# Exploring a nanobody interface with a DUF4224 domain-containing protein

The target is a DUF4224 domain-containing protein: MNFTITEAEVIRLTGYSRQQLRRLRQGFAQNKGGKEYVADPVLRQGIDWQRYGRAVLYNDCVIGLLMIRKDGA

The starting nanobody, numbered sequentially along its chain: EVQLVESGGGLVQPGGSLRLSCAASDYTSSLYNMGWYRQAPGKGREFVAAIAYAGRTFYADSVKGRFTISRDNSKNTVYLQMNSLRAEDTAVYYCAARNVRDPLRSYWGQGTQVTVSS

Predicted complex (target, then binder):
Amino acid sequence: MNFTITEAEVIRLTGYSRQQLRRLRQGFAQNKGGKEYVADPVLRQGIDWQRYGRAVLYNDCVIGLLMIRKDGA
Amino acid sequence: EVQLVESGGGLVQPGGSLRLSCAASDYTSSLYNMGWYRQAPGKGREFVAAIAYAGRTFYADSVKGRFTISRDNSKNTVYLQMNSLRAEDTAVYYCAARNVRDPLRSYWGQGTQVTVSS
Repeated sequence: MNFTITEAEVIRLTGYSRQQLRRLRQGFAQNKGGKEYVADPVLRQGIDWQRYGRAVLYNDCVIGLLMIRKDGA
Repeated sequence: EVQLVESGGGLVQPGGSLRLSCAASDYTSSLYNMGWYRQAPGKGREFVAAIAYAGRTFYADSVKGRFTISRDNSKNTVYLQMNSLRAEDTAVYYCAARNVRDPLRSYWGQGTQVTVSS
């Protein structure tokens, strides 16, 4: 797997925010109204992205996954 | 409204080549990220290649070195040159586009069949 795309480039090309990308990498947990809401990571470390020191780099497939949204939000 | 029409699919022997075209209507391709996706029977839709509005290209690992995406802005057309085809490349290939100024809306073609069989 090659990881050559910077997070800034992913943001520019896909319109996702840095926080949205972090949630896709790490998942998300929140308590709201006494209930726990949990989202698992969508992007797979070592396949879709990898950490190199302080940088996160992405595989080209992440552009394909995130560039095209299905109709309707 | 943008419409995308794919062409160039067909039957080809392993090791062969095909060139797919995606003609787009009524838009300036310099504002669109465009890509090719494929779906084999019984599988999900998979990313193949993309070209950003500024010209940078991206490829799935399984096709790097064999496929080349390009764009002719004067014809509003994106191409996928597929070389060294394998049975595993058999799928319906879809063209897709997203305007860089409208991240909520994507456009898809109807697909063109590529079959790699001896």

All structures here are predicted, and every verdict on binding is computed from them rather than measured.

## Design 1: A52D/F58Y/L104A/R105K

Compared with the starting nanobody, A52D/F58Y/L104A/R105K is a poorer predicted binder. In the original CDR2, Phe58 rests against the target's Ile5, Leu13, Asp60 and Ile63, while Ala52 grazes Leu13. In CDR3, Leu104 only brushes the target's Arg69, and Arg105 has no lasting partner.

The variant cannot be placed reliably, so its contacts are unknown. A new hydroxyl and a negative charge may suit this mostly hydrophobic patch badly, but no substitution can be singled out.

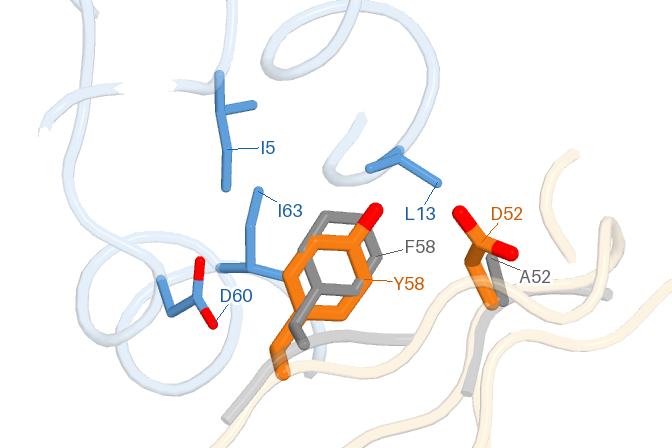
F58Y and A52D with target Ile5, Leu13, Asp60 and Ile63, showing old side chains in gray, new ones in orange and the target's residues in blue. Dashes in these pictures mark polar contacts in a single prediction; the description keeps to bonds found in a majority of the models.

## Design 2: N99S

N99S leaves predicted affinity essentially unchanged. Neither asparagine nor serine at this CDR3 position engages the target consistently, which probably explains the tolerance. The starting nanobody remains the current lead.

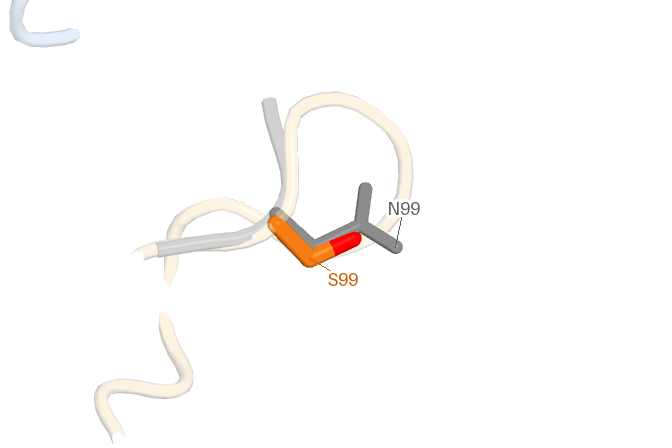
N99S, with no target residue close enough to be drawn.

## Design 3: A52I

With A52I, predicted affinity stays about level. The larger, branched isoleucine turns a glancing contact with the target's Leu13 into real packing. Although the two hydrophobic side chains are well matched, the added contact brings no clear benefit, and the substitution is not kept.

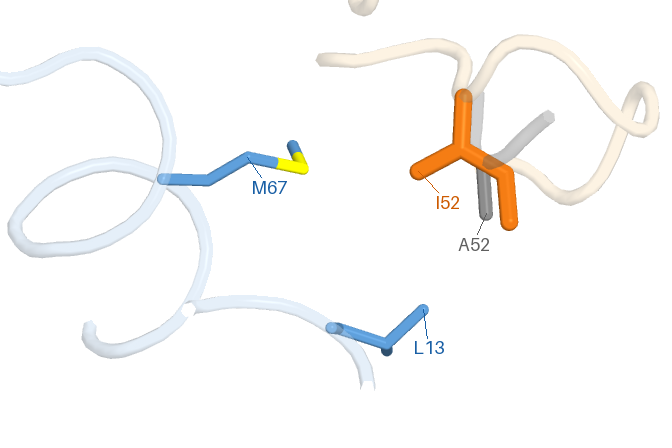
A52I with target Leu13 and Met67.

## Design 4: G35N

G35N is expected to reduce affinity sharply. Gly35, in the nanobody's CDR1, just reaches the target's Met67, and the asparagine variant has no dependable binding arrangement. Glycine's lack of a side chain may leave room for the target helix, whereas an amide could crowd it or become buried without a hydrogen-bond partner.

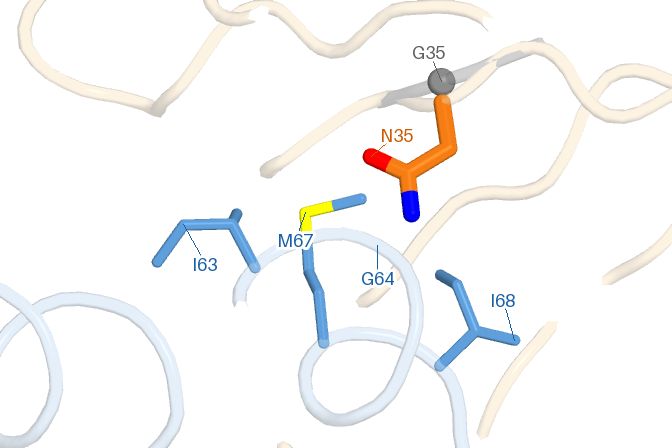
G35N laid onto the earlier pose, with target Ile63, Gly64, Met67 and Ile68.

## Design 5: A96V

Predicted affinity decreases with A96V. Ala96, at the base of CDR3, sits against the target's Ile68, as do the nanobody's Tyr37 and Trp108. With valine, the modelled complex becomes uncertain. Both side chains are hydrophobic, so the likelier difficulty is fitting a branched one into an already occupied space.

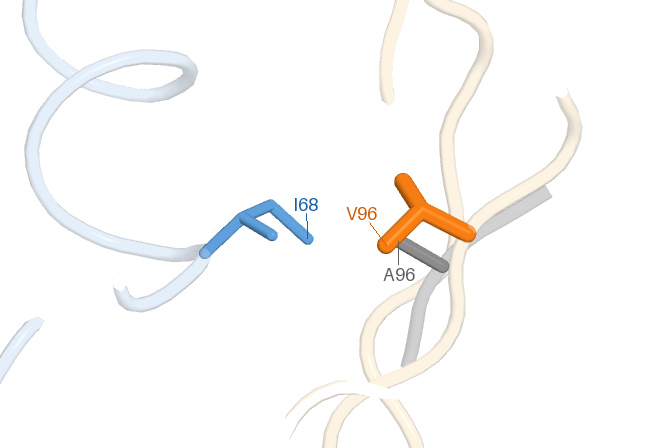
A96V with target Ile68.

## Design 6: S106R

S106R makes a much poorer predicted binder. Ser106 in CDR3 lightly contacts the target's Met67, Ile68 and Arg69, and the variant yields no trustworthy placement. Arginine adds bulk and positive charge where the nanobody's Arg98 already lies close to the target's Arg69, so repulsion and crowding are both plausible.

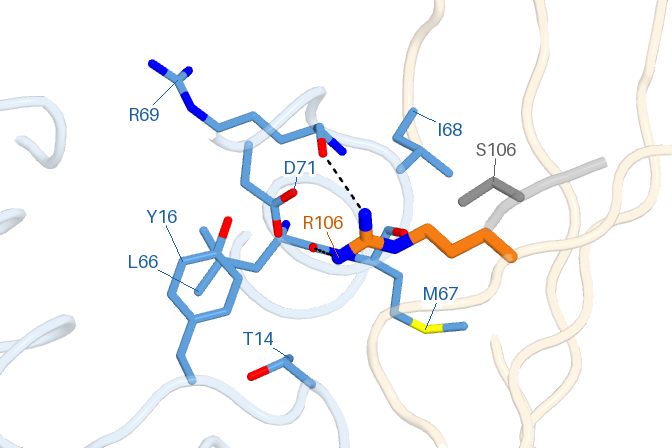
S106R with target residues including Met67, Ile68, Arg69 and Asp71.

## Design 7: A52K/F58L/A97F/P103D

The combination A52K/F58L/A97F/P103D is expected to reduce affinity greatly. It removes the Phe58 ring and puts a charge at position 52, both beside the target's Leu13. In CDR3, it enlarges Ala97, which skims the target's Ile68, and replaces the rigid Pro103 at the edge of Arg69. How the variant would sit is unresolved, and any of these changes could contribute.

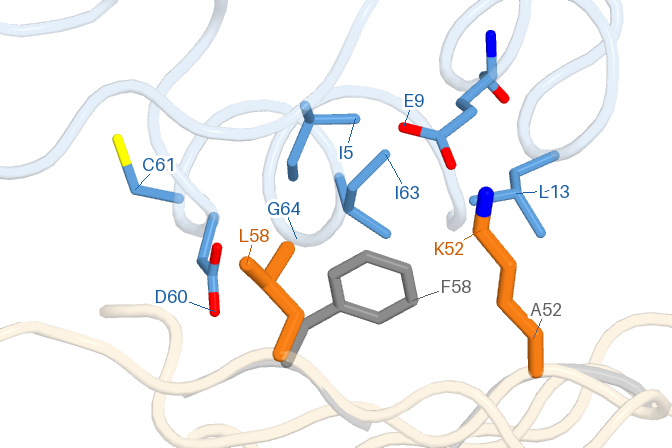
F58L and A52K laid onto the earlier pose, with target residues including Ile5, Glu9, Leu13 and Ile63.

## Design 8: G35Q/F58Y/Y59H/A97S

Predicted affinity decreases steeply for G35Q/F58Y/Y59H/A97S, and no convincing complex emerges. Polar groups arrive at positions 35, 58 and 97, which originally meet the target's Met67, its Leu13 patch and Ile68, respectively. Histidine also replaces Tyr59, whose backbone hydrogen-bonds to the target's Asp60. Glutamine at 35 may repeat the trouble seen with asparagine, although this design cannot isolate it.

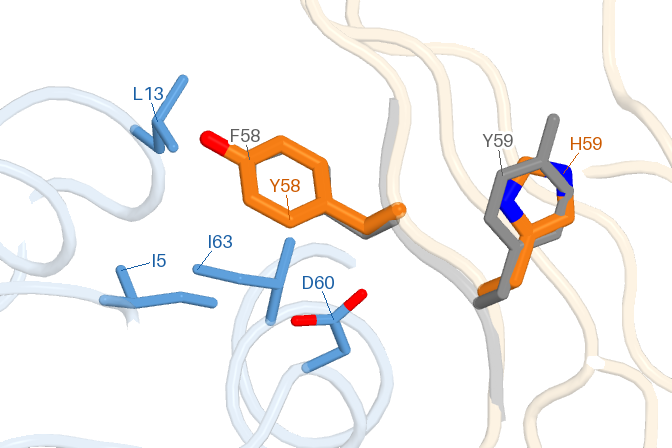
F58Y and Y59H laid onto the earlier pose, with target Ile5, Leu13, Asp60 and Ile63.

## Design 9: S30I/R56G/N99S/R105K

S30I/R56G/N99S/R105K is a far poorer predicted binder, with no settled position on the target. Of the residues replaced, only Arg56 in CDR2 has a steady contact, a salt bridge to the target's Glu9. Glycine cannot supply that charge and also loosens the backbone. This makes R56G the natural suspect, but it is not tested alone.

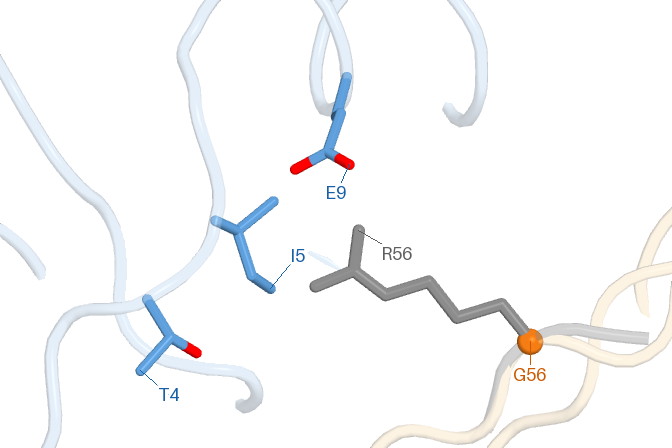
R56G laid onto the earlier pose, with target Thr4, Ile5 and Glu9.

## Design 10: Y59T

Y59T is expected to reduce affinity. The nanobody's Tyr59 bonds to the target's Asp60 through its backbone, which threonine could in principle do too, yet the variant's placement is doubtful. The contacts do not explain the loss. Perhaps the tyrosine ring helps hold this stretch of CDR2 in shape.

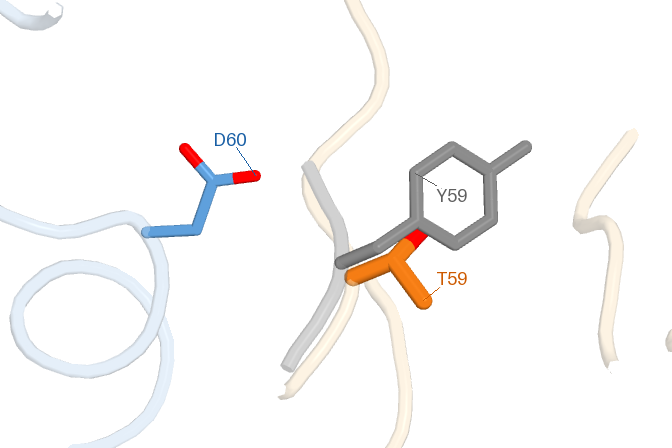
Y59T with target Asp60.

## Design 11: F58R

On its own, F58R causes a large decrease in predicted affinity. Arginine might seem a good partner for the target's Asp60, but no reliable complex is obtained. The original phenylalanine also covers the target's Ile5, Leu13 and Ile63, and a flexible, charged side chain is probably a poor replacement for that flat, nonpolar surface.

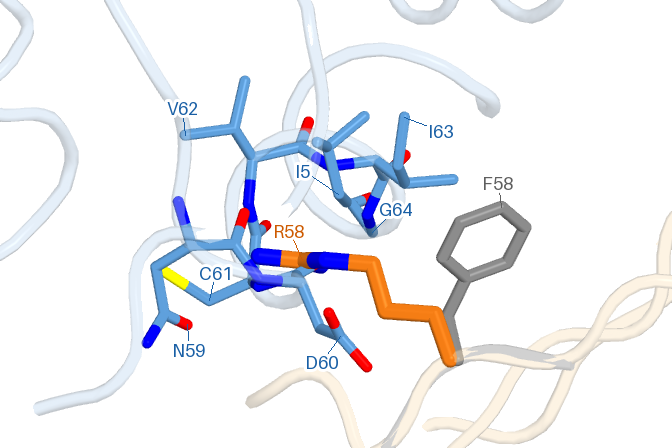
F58R laid onto the earlier pose, with target residues including Ile5, Asp60 and Ile63.

## Design 12: N33G/G35D/R98F/S106N

For N33G/G35D/R98F/S106N, predicted affinity decreases markedly. Originally, Asn33 hydrogen-bonds to the target's Leu13 backbone and lies against Met67. Arg98 bonds to the backbone of the target's Thr14, Leu66 and Met67 while leaning on Met67 and Ile68.

Glycine and phenylalanine cannot make those side-chain bonds. Meanwhile, position 35 gains a charge near the target's Met67, and position 106 grows beside Ile68. The variant's binding mode is unclear, and the causes cannot be separated.

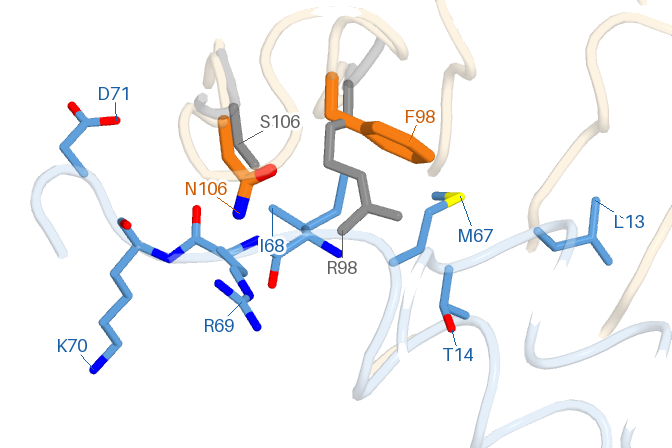
R98F and S106N laid onto the earlier pose, with target residues including Thr14, Met67, Ile68 and Arg69.

## Design 13: N33Y

N33Y is expected to enhance affinity greatly. This CDR1 position gives up its hydrogen bond to the target's Leu13 backbone but keeps its packing against Met67. Aromatic rings pair well with methionine's polarizable side chain, so the broader surface may be worth more than the lost bond. This variant becomes the current lead.

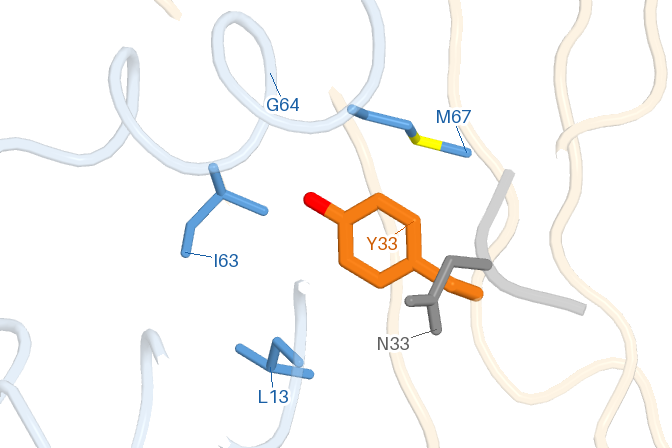
N33Y with target Leu13, Ile63, Gly64 and Met67.

## Design 14: L31S/A52I/A54S/R105Y

Added to the N33Y lead, L31S/A52I/A54S/R105Y gives a better predicted binder. Positions 31, 54 and 105 have no persistent target contact before or after, and Ile52 only grazes the target's Leu13, as alanine did.

The gains appear elsewhere: the nanobody's Tyr32 now lies against the target's Met67, while Tyr33 and Ala96 pick up contact with Ile68. The loops may have settled differently, though no single substitution can take the credit. All four are carried into the current lead.

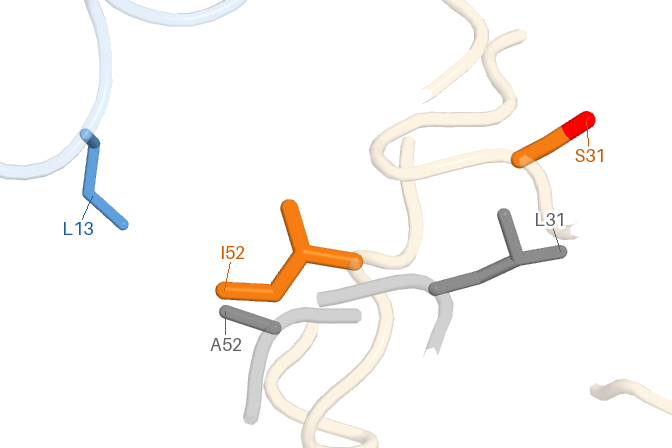
A52I and L31S with target Leu13.

## Design 15: Y33L/F58L/Y105N/S106L

Against the current lead, Y33L/F58L/Y105N/S106L is expected to reduce affinity substantially. Leucines replace Tyr33, which covers the target's Met67 and Ile68, Phe58 on the Leu13 patch, and Ser106, which now sits against Ile68. Tyr105 has no regular partner to lose. The variant cannot be positioned with confidence, hinting that hydrophobicity alone may not make up for ring shape, although the other changes could matter too.

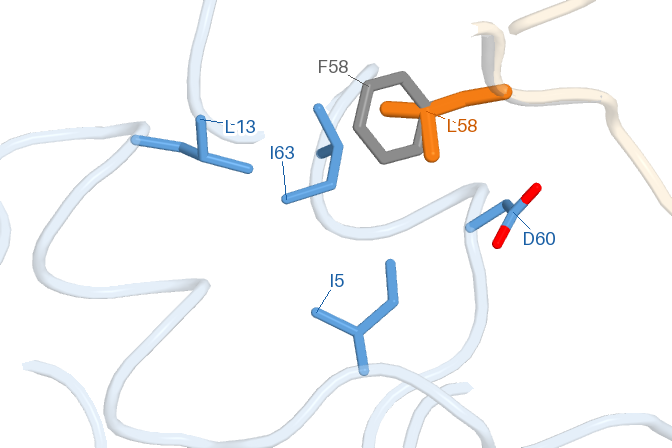
F58L laid onto the earlier pose, with target Ile5, Leu13, Asp60 and Ile63.

## Design 16: Y33D/F58Y/N99S/D102Y

Y33D/F58Y/N99S/D102Y is a much poorer predicted binder than the current lead, and its docking is uncertain. Positions 99 and 102 make no sustained target contact in the lead, so suspicion falls on the others. Aspartate brings a charge to where Tyr33 meets the target's Met67 and Ile68, and Tyr58 adds a hydroxyl at the Leu13 patch. Neither effect is isolated.

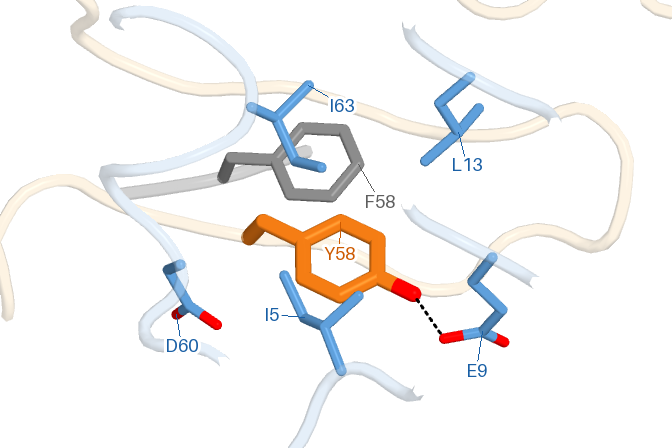
F58Y with target Ile5, Glu9, Leu13, Asp60 and Ile63.

## Design 17: S106D

Predicted affinity holds roughly steady with S106D. Aspartate preserves serine's packing against the target's Ile68 and adds a hydrogen bond to the Arg69 backbone. The cost of drawing a charged group away from water may offset that bond. The lead keeps Ser106.

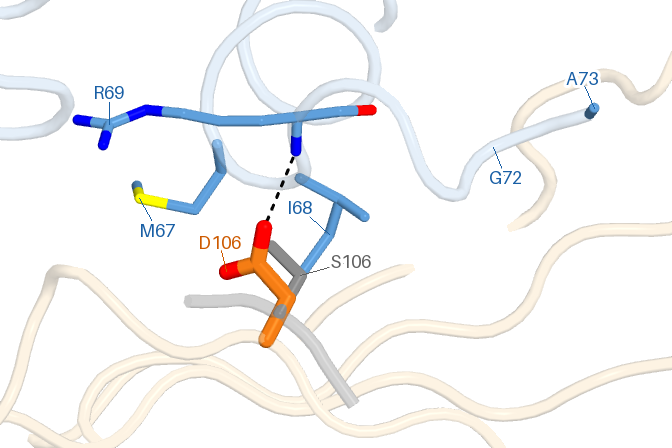
S106D with target residues including Met67, Ile68 and Arg69.

## The final nanobody

The best overall is Design 14, carrying L31S/N33Y/A52I/A54S/R105Y: EVQLVESGGGLVQPGGSLRLSCAASDYTSSSYYMGWYRQAPGKGREFVAAIIYSGRTFYADSVKGRFTISRDNSKNTVYLQMNSLRAEDTAVYYCAARNVRDPLYSYWGQGTQVTVSS

It is a far better predicted binder than the start, though its modelled interface is only moderately confident. Its Arg98 still rests on the target's Met67 but no longer shows the original backbone hydrogen bonds, and its Lys64 forms a salt bridge with the target's Asp60.

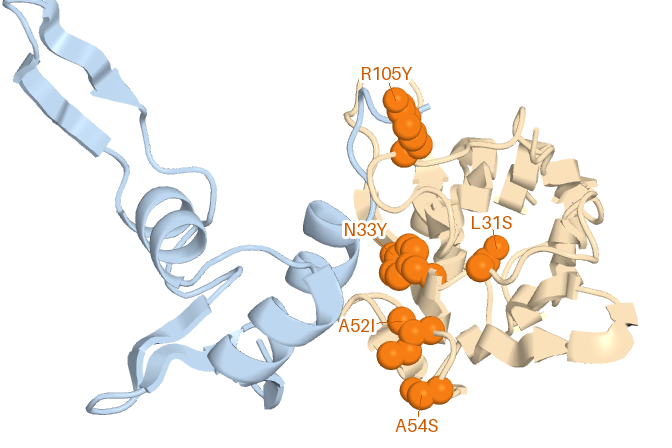
The whole final complex, with the target in pale blue, the nanobody in pale orange and side chains that differ from the start as orange spheres.

## What this target wants from a binder

The predictions favor aromatic cover for the target's hydrophobic surface. Tyrosine at nanobody position 33, against Met67 and Ile68, gives the clearest gain, and Tyr32 joins it at Met67. Phe58 covers the target's Ile5, Leu13 and Ile63, and every design replacing it fares worse, though only arginine is tested alone. In the framework, Tyr37, Phe47 and Trp108 cover the target's Cys61, Gly64 and Ile68 between them, with Tyr37 also bonding to the Gly64 backbone.

The favored design also keeps its polar partners: nanobody Arg56 for the target's Glu9, Lys64 and the Tyr59 backbone for Asp60, and Asp61 for Asn59. Their individual contributions are not established.

Near the target's Met67 and Ile68, the predictions favor keeping nanobody positions 35, 96 and 106 small: glycine, alanine, and serine or aspartate, respectively. They argue against asparagine at 35, valine at 96, arginine at 58 or 106, and threonine at 59. An extra contact alone, as with isoleucine at 52 or aspartate at 106, need not increase predicted affinity.